Researcher: A tryptophan sits in a loop beside a helix lined with alanine and leucine. This site belongs to a PD-(D/E)XK endonuclease-like domain-containing protein from Ferrovum sp., and our binder is a nanobody, numbered sequentially along its chain.

Target: MLTFNPERHEYRWNGQVVPSVTQVLEPLSDYSMVPVAVLERKKQIGLAVHAAIELDLKGDLDESTIHPAWEGYFHGWRKFKEQSGFVVESTEQRVFSEKYRFAGTLDLVGALHRVPALIDTKTTTVLMPTVGPQTAAYAEGIKKTRINRYALQLSPDGKYNLEPCTDKGDWATFQAALTLWYWRQKCKKQ

Starting nanobody: QVQLVESGGGSVQAGGSLRLSCAASGYISDFKRMGWFRQAPGKEREGVAALLVEFGFKYYADSVKGRFTVSLDNAKNTVYLQMNSLKPEDTALYYCAAVKSDTRGFWLDDGYSYWGQGTQVTVSA

Predicted complex (target, then binder):
């Protein structure tokens, strides 16, 4: 059974700790030059936007909770929905790869023009190259390794960018990072 | 150590209303998410409602949507669950829960770190 402890940011499978996709990839992202307060603000915006998207898709979003600090990103989401013809099948889906022993939560699975699509939504100014390995890991987690993968970049001005993730090396990159993650855990147990 | 204490439980007839309170010994603003859970005898604990404290987003289980309302009073350091149109199937021990760290997740399914002792709600036919 897969469980998640939000205080520890920790997944467990049958009581054993497994990493999340983002934990595995964290060492490949360099935020050392970004002030802590800026990182925290971006995290808060991301959390608000993802929650609003989930409620919007359920038809449960209270419009009065839409805040000026993040409403532009949400506008970009609604514009994407209107213009792309994306049909959602699941949102905020928890995934676990028993074979490779990692977990995660993927944002969106559905179809673009009747073609299956996996979409990770981002509120960041720059799409990091790790989004490729990230979406490849989610695809493995749902056992749909040939699914079309995208990053949906939302902007505070209400624009969006739908970027395909097509690098055939993405899965191998994630696997390498996963191997290093488990190696580091083993070293900590000394 | 933060403690959560529920109150306001009791017995009501079907169609009645109750309001549960969850008081915290620390500041509720230190939590990122608060929720209400319930457990009927012989059943698993299930999520009922959740509140993302900073953003004001509210999430409800389908079984209670439209009947229950979660709210926050920062001045009284208290979270409420207003339960209207109560049914016998709502009979359970109700818990308040909280977590200080929030990652994206399933608002009614993810682990919470702080738990109250529970307050009994009994709804008779």
């Amino acid at each position: 059974m897969l469980t998640f402890n939000p205080e520890r940011h920790e997944y467990r499978w049958n009581g054993q700790v497994v990493p999340s996709v983002t934990q595995v990839l964290e060492p490949l992202s360099d935020y050392s030059m970004v002030p802590v307060a800026v990182l925290e603000r971006k995290k808060q915006i991301g959390l608000a936007v993802h929650a609003a998207i989930e409620l919007d898709l359920k038809g449960d979003l209270d419009e009065s909770t839409i805040h000026p600090a993040w409403e532009g990103y949400f506008h970009g989401w609604r514009k994407f929905k209107e213009q792309s013809g994306f049909v959602v099948e699941s949102t905020e889906q928890r995934v676990f790869s028993e074979k490779y022993r990692f977990a995660g939560t993927l944002d969106l699975v559905g179809a673009l023009h009747r073609v299956p699509a996996l979409i990770d939504t981002k509120t960041t100014t720059v799409l990091m190259p790790t989004v490729g390995p990230q979406t490849a890991a989610y695809a493995e987690g749902i056992k749909k390794t040939r699914i079309n993968r995208y990053a949906l970049q939302l902007s505070p001005d209400g624009k969006y960018n739908l970027e395909p993730c097509t690098d055939k090396g993405d899965w191998a990159t994630f696997q390498a990072a996963l191997t290093l993650w488990y190696w580091r855990q083993k070293c900590k147990k000394q | 150590q933060v403690q959560l204490v529920e109150s306001g439980g009791g017995s009501v007839q079907a169609g009645g209303s109750l309001r549960l309170s969850c008081a915290a010994s620390g500041y509720i603003s230190d939590f990122k998410r608060m929720g209400w859970f319930r457990q009927a005898p012989g059943k698993e604990r299930e999520g009922v409602a959740a509140l993302l404290v900073e953003f004001g987003f509210k999430y409800y289980a389908d079984s209670v949507k439209g009947r229950f309302t979660v709210s926050l009073d920062n001045a009284k350091n208290t979270v409420y669950l207003q339960m209207n149109s109560l049914k016998p199937e709502d009979t359970a021990l109700y818990y308040c829960a909280a977590v200080k760290s929030d990652t994206r997740g399933f608002w009614l399914d993810d682990g919470y770190s702080y738990w109250g002792q529970g307050t009994q709600v009994t709804v008779s036919a």

Modeller: Every structure and outcome here is computed, not measured. Each design is compared with the parent sequence, the best so far.

Researcher: What happens to binding in the K32F+F57I+D102L design?

Modeller: It is predicted to rise, making this the parent sequence. In CDR1, F32 rests on target Q44 and L47, where lysine only grazed Q44. In CDR2, I57 covers less than phenylalanine but keeps target A48, A51, A52 and W70. In CDR3, L102 lies against target E40, K43 and Q44, which aspartate hardly engaged. Nonpolar contact along this helix probably helps, though no edit is isolated.

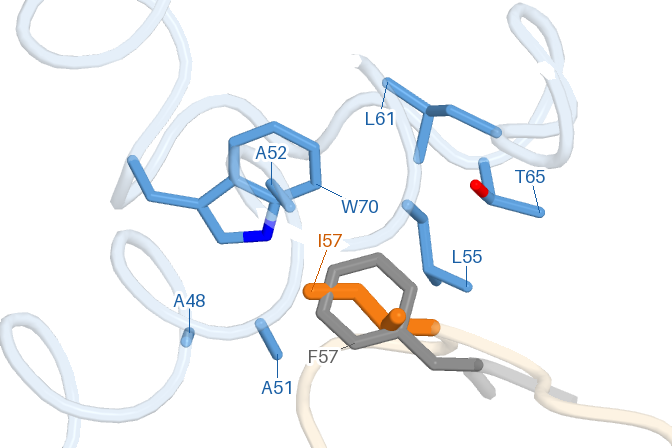
F57I beside target A48, A51, A52 and W70, with the old side chain gray, the new one orange and target residues blue. Here and below, any dashes link polar atoms that lie close in one sampled model; the text goes by what most predictions agree on, which may be fewer bonds.

Researcher: Could F55S+D109Y cost the binder some of its grip?

Modeller: Yes, the modelled grip loosens. Binder F55, in CDR2, spreads across target R41, Q44, I45, A48, H67, A69 and W70, a surface serine seems too small to cover. Y109 also gives up aspartate's salt bridge to target R94.

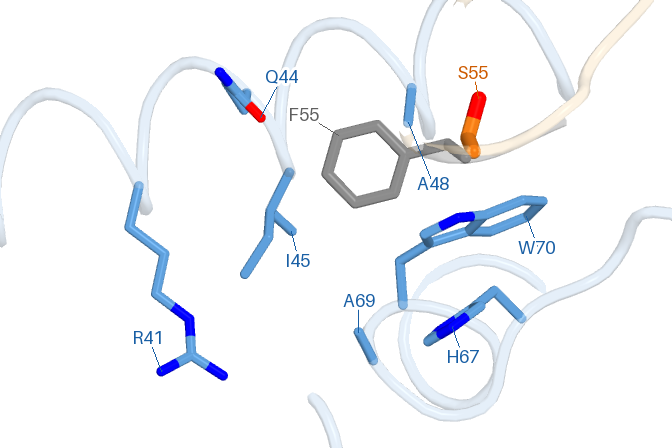
F55S with target Q44, A48, H67 and W70.

Researcher: Give me a call on F55K+T103N+F106Y: keep, cut, or indifferent?

Modeller: Cut; predicted binding worsens sharply. Of the ring's partners, K55 retains only target H67, and a charged chain probably suits that patch poorly. In CDR3, N103 holds target F4 but loses P6, while Y106 leaves F4 and hydrogen-bonds to the R94 backbone.

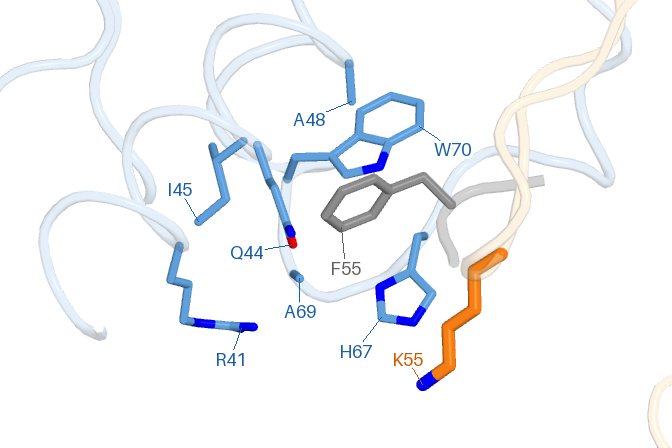
F55K with target Q44, A48, H67 and W70.

Researcher: Is F32Y+L108E going to bind the target worse?

Modeller: No, better in the prediction, so it becomes the parent sequence. Y32 keeps target L47 but lets go of Q44, which now hydrogen-bonds to binder E54. E108 brushes target R94, where leucine touched nothing consistently, and binder D110 gains a hydrogen bond to the target's F4 backbone. The benefit may be indirect.

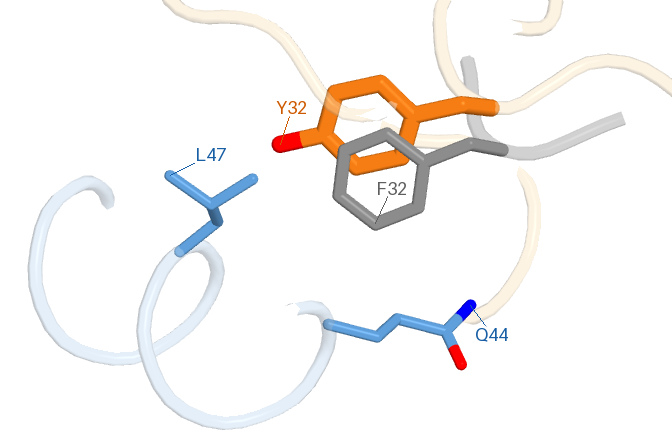
F32Y with target Q44 and L47.

Researcher: What happens to binding if we go with L102D+D109P?

Modeller: It is expected to get much weaker. D102 forms a salt bridge with target K43 but loses leucine's backbone hydrogen bond and its contact with E40 and Q44. Fit may matter more than charge here. Position 109 has no stable contact either way, though proline could constrain the loop.

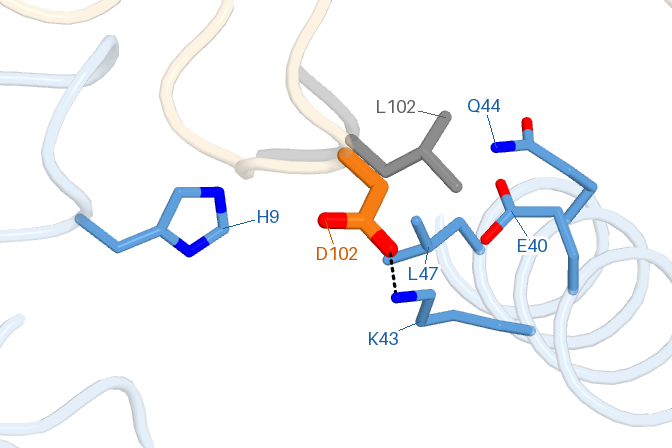
L102D with target E40, K43 and Q44.

Researcher: Is binding diminished in the F55Y+L102F+E108L design?

Modeller: Yes, greatly, by the prediction. Y55 keeps phenylalanine's partners and adds target I45 and A69, so its contacts don't explain the drop. F102 trades target E40 for L47 and loses the K43 backbone bond, while L108 leaves R94. Binder E54 also parts from target R41 and Q44, so the bulkier residues may disturb neighbouring polar contacts.

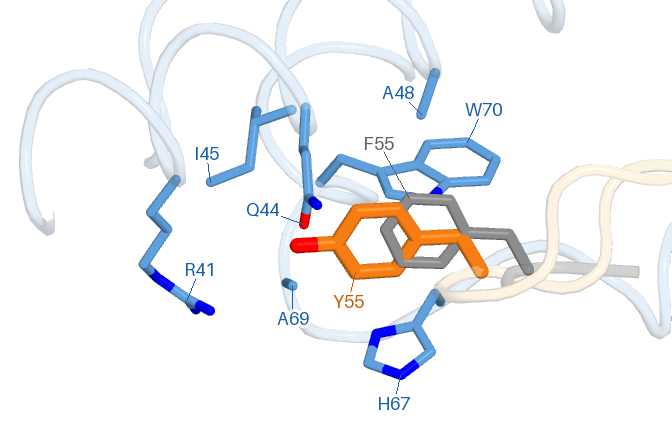
F55Y with target Q44, I45, A48, A69 and W70.

Researcher: What happens to binding with R104E+E108Q?

Modeller: It likely falls a long way. Binder R104, in CDR3, lies along target L47, H50 and T105 and forms salt bridges with E92 and D107. Glutamate removes those bridges and puts a negative charge beside E92, which probably outweighs Q108's new hydrogen bond to target R94.

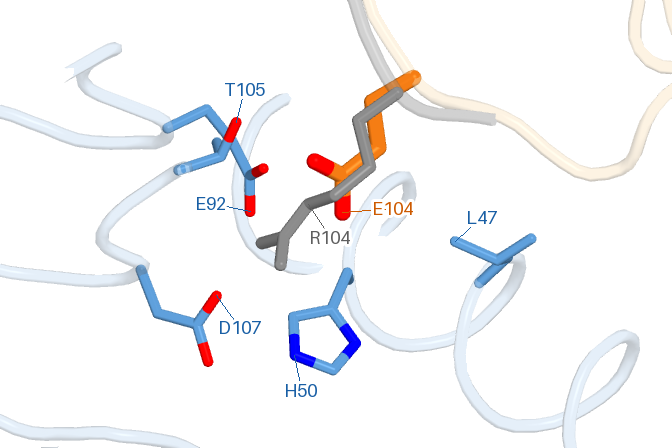
R104E with target H50, E92, T105 and D107.

Researcher: Could F106P+W107R+G111S cost the binder some grip?

Modeller: No, the predicted grip tightens, and this becomes the parent sequence. The outgoing CDR3 aromatics only skim target E54 and K58, and their replacements make no lasting contact. S111 lightly touches target F4, P6 and R94, where glycine brushed P6. Contacts don't explain the gain; proline and the removal of glycine might steady the loop.

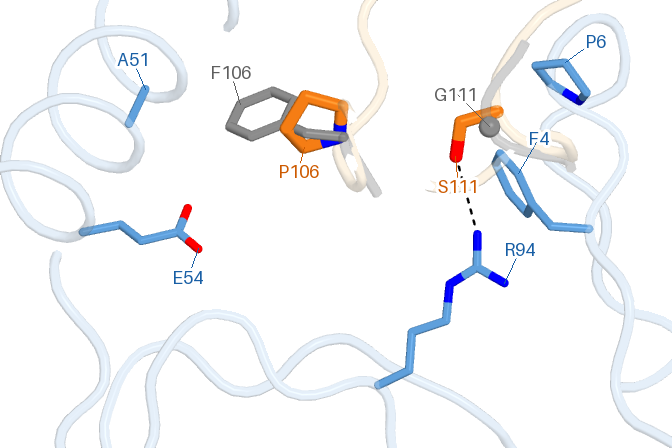
G111S and F106P with target F4, P6, E54 and R94.

Researcher: Your call on F55S+D110Y: keep, cut, or indifferent?

Modeller: Cut; computed binding is far worse. S55 abandons the patch around target W70. Y110 still touches target F4 and hydrogen-bonds to R94, but loses aspartate's salt bridge to R94 and its bond to the F4 backbone. Both losses plausibly contribute.

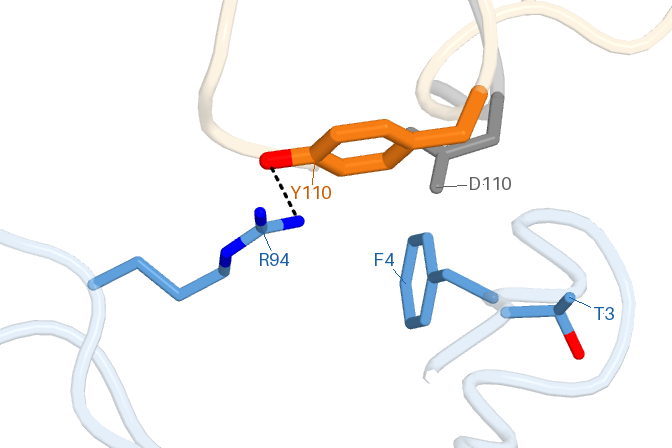
D110Y with target T3, F4 and R94.

Researcher: Is F55V+S101T+S111L going to bind worse?

Modeller: Yes, it is predicted to be much worse, with no reliable bound arrangement to inspect. In the parent sequence, F55 covers target Q44, A48, H67 and W70, S101 hydrogen-bonds to the P6 backbone, and S111 sits nearby. Valine may be too short, or the other replacements too bulky.

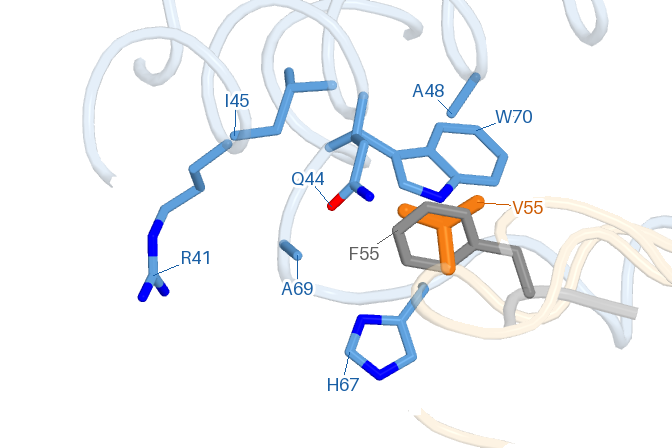
F55V with target Q44, A48, H67 and W70.

Researcher: What if we go with I57E+L102I+Y112R?

Modeller: Predicted binding gets far weaker, and the binder's placement is uncertain. Glutamate would bring charge to the nonpolar target A48, A51 and W70. Isoleucine branches closer to the backbone than leucine and might fit poorly against target K43. Binder Y112 only grazes target P6 beforehand. These explanations remain guesses.

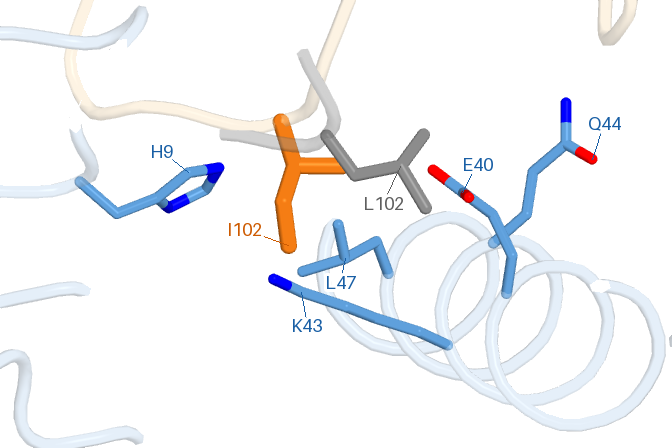
L102I with target E40, K43 and Q44, the variant laid onto the earlier design's pose.

Researcher: Is binding diminished with L52F+S101H?

Modeller: Yes, the model has it diminished. In CDR2, F52 sits more firmly on target A51 than leucine does. However, H101 rests on target E7 and forfeits serine's hydrogen bond to the P6 backbone, suggesting that this spot suits a small polar residue.

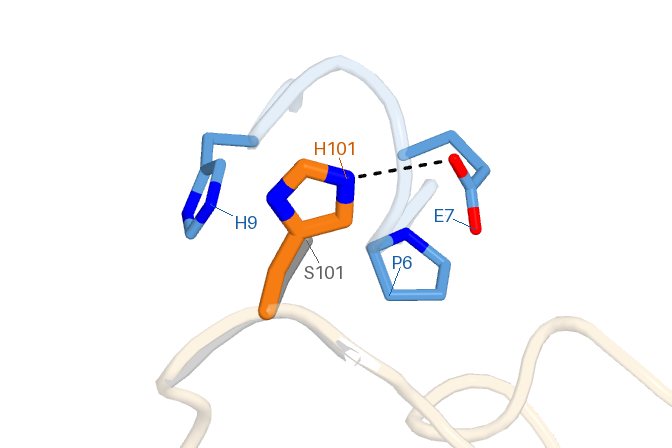
S101H with target P6, E7 and H9.

Researcher: What happens to binding in S101K+R104Y+D110S?

Modeller: It likely goes down steeply. K101 loses the bond to target P6 and finds no steady partner. Y104 keeps target L47 but cannot form salt bridges with E92 and D107. S110 loses F4 and R94. Polar anchors vanish together, so their separate costs are unknown.

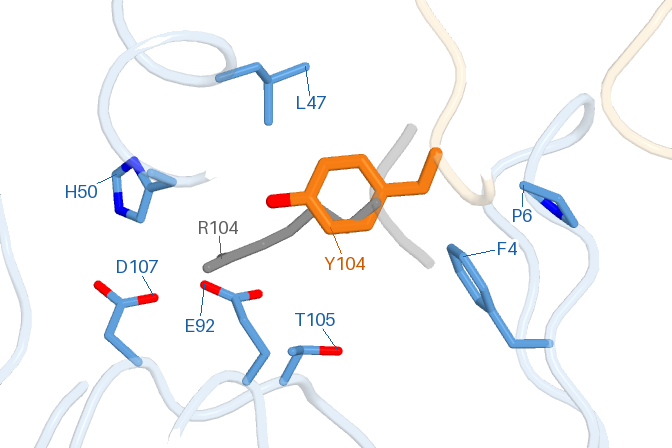
R104Y with target L47, H50, E92 and D107.

Researcher: Could L52Y+Y59L+T103D cost the binder some grip?

Modeller: Yes, the expected grip loosens greatly, and no trustworthy pose emerges. In the parent sequence, L52 skims target A51, Y59 leans on target L55, and T103 rests on target F4 and P6. Aspartate may be unwelcome against that nonpolar pair, but the cause is unresolved.

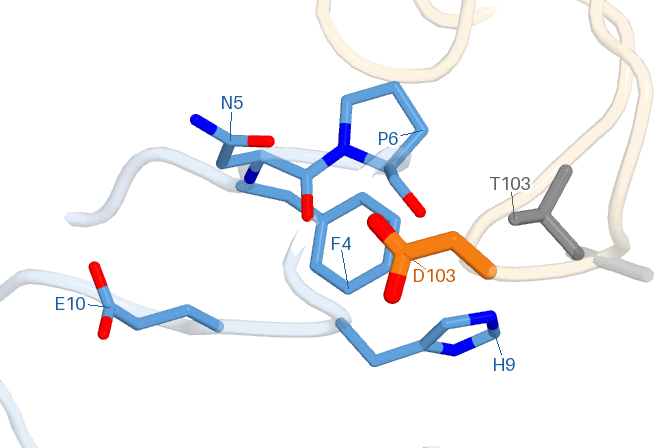
T103D with target F4, N5 and P6, the variant laid onto the earlier design's pose.

Researcher: Keep, cut, or indifferent on Y32R+L102F+Y112K?

Modeller: Cut; predicted binding worsens a great deal. R32, like tyrosine, only brushes target Q44 and L47, and K112 shifts a faint contact from target P6 to E7. The clearest loss is at F102, which merely grazes target E40 and gives up K43 and Q44, perhaps because the ring fits less well than leucine.

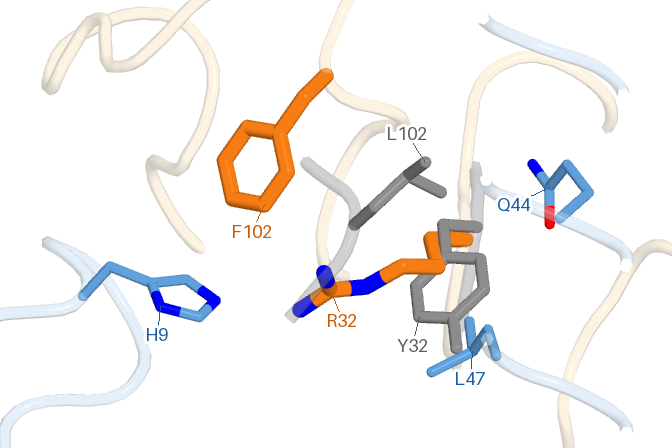
L102F and Y32R with target H9, Q44 and L47, the old binder laid onto the new pose.

Researcher: Which design comes out best overall?

Modeller: The one carrying K32Y+F57I+D102L+F106P+W107R+L108E+G111S relative to the start. It is predicted to bind far better, with a confidently modelled interface.

Its sequence: QVQLVESGGGSVQAGGSLRLSCAASGYISDFYRMGWFRQAPGKEREGVAALLVEFGIKYYADSVKGRFTVSLDNAKNTVYLQMNSLKPEDTALYYCAAVKSLTRGPREDDSYSYWGQGTQVTVSA

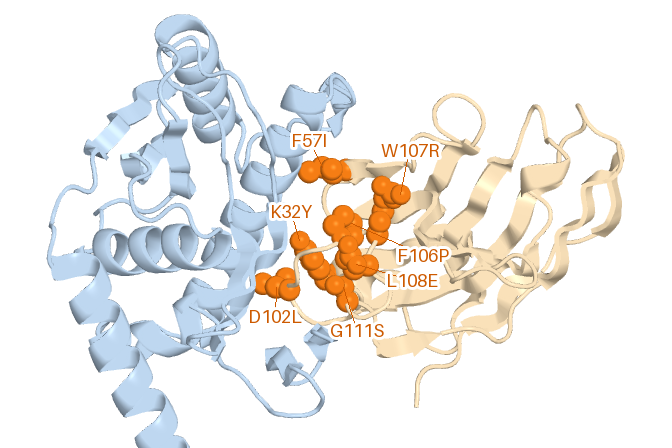
The whole final complex, target pale blue and binder pale orange, with side chains that differ from the start as orange spheres.

Researcher: What does this target want from a binder?

Modeller: The predictions favor nonpolar side chains along its helix and neighbouring loop: binder F55 and I57 over target A48 and W70, and binder L102 against target E40, K43 and Q44. They also favor matched charges, with binder R104 meeting target E92 and D107, binder D110 meeting target R94, and binder E54 meeting target R41. Near target F4 and P6, they prefer small, uncharged hydroxyl residues, binder S101 and T103. Aromatics at binder 106 and 107 appear dispensable.

Since edits come in groups, individual preferences are inferences. Still, the predictions argue against shrinking or charging binder position 55, putting acids on nonpolar patches, enlarging 101, and removing the charges at 104 and 110. Even close substitutes, tyrosine at 55 or isoleucine at 102, appear only in designs predicted to bind much worse.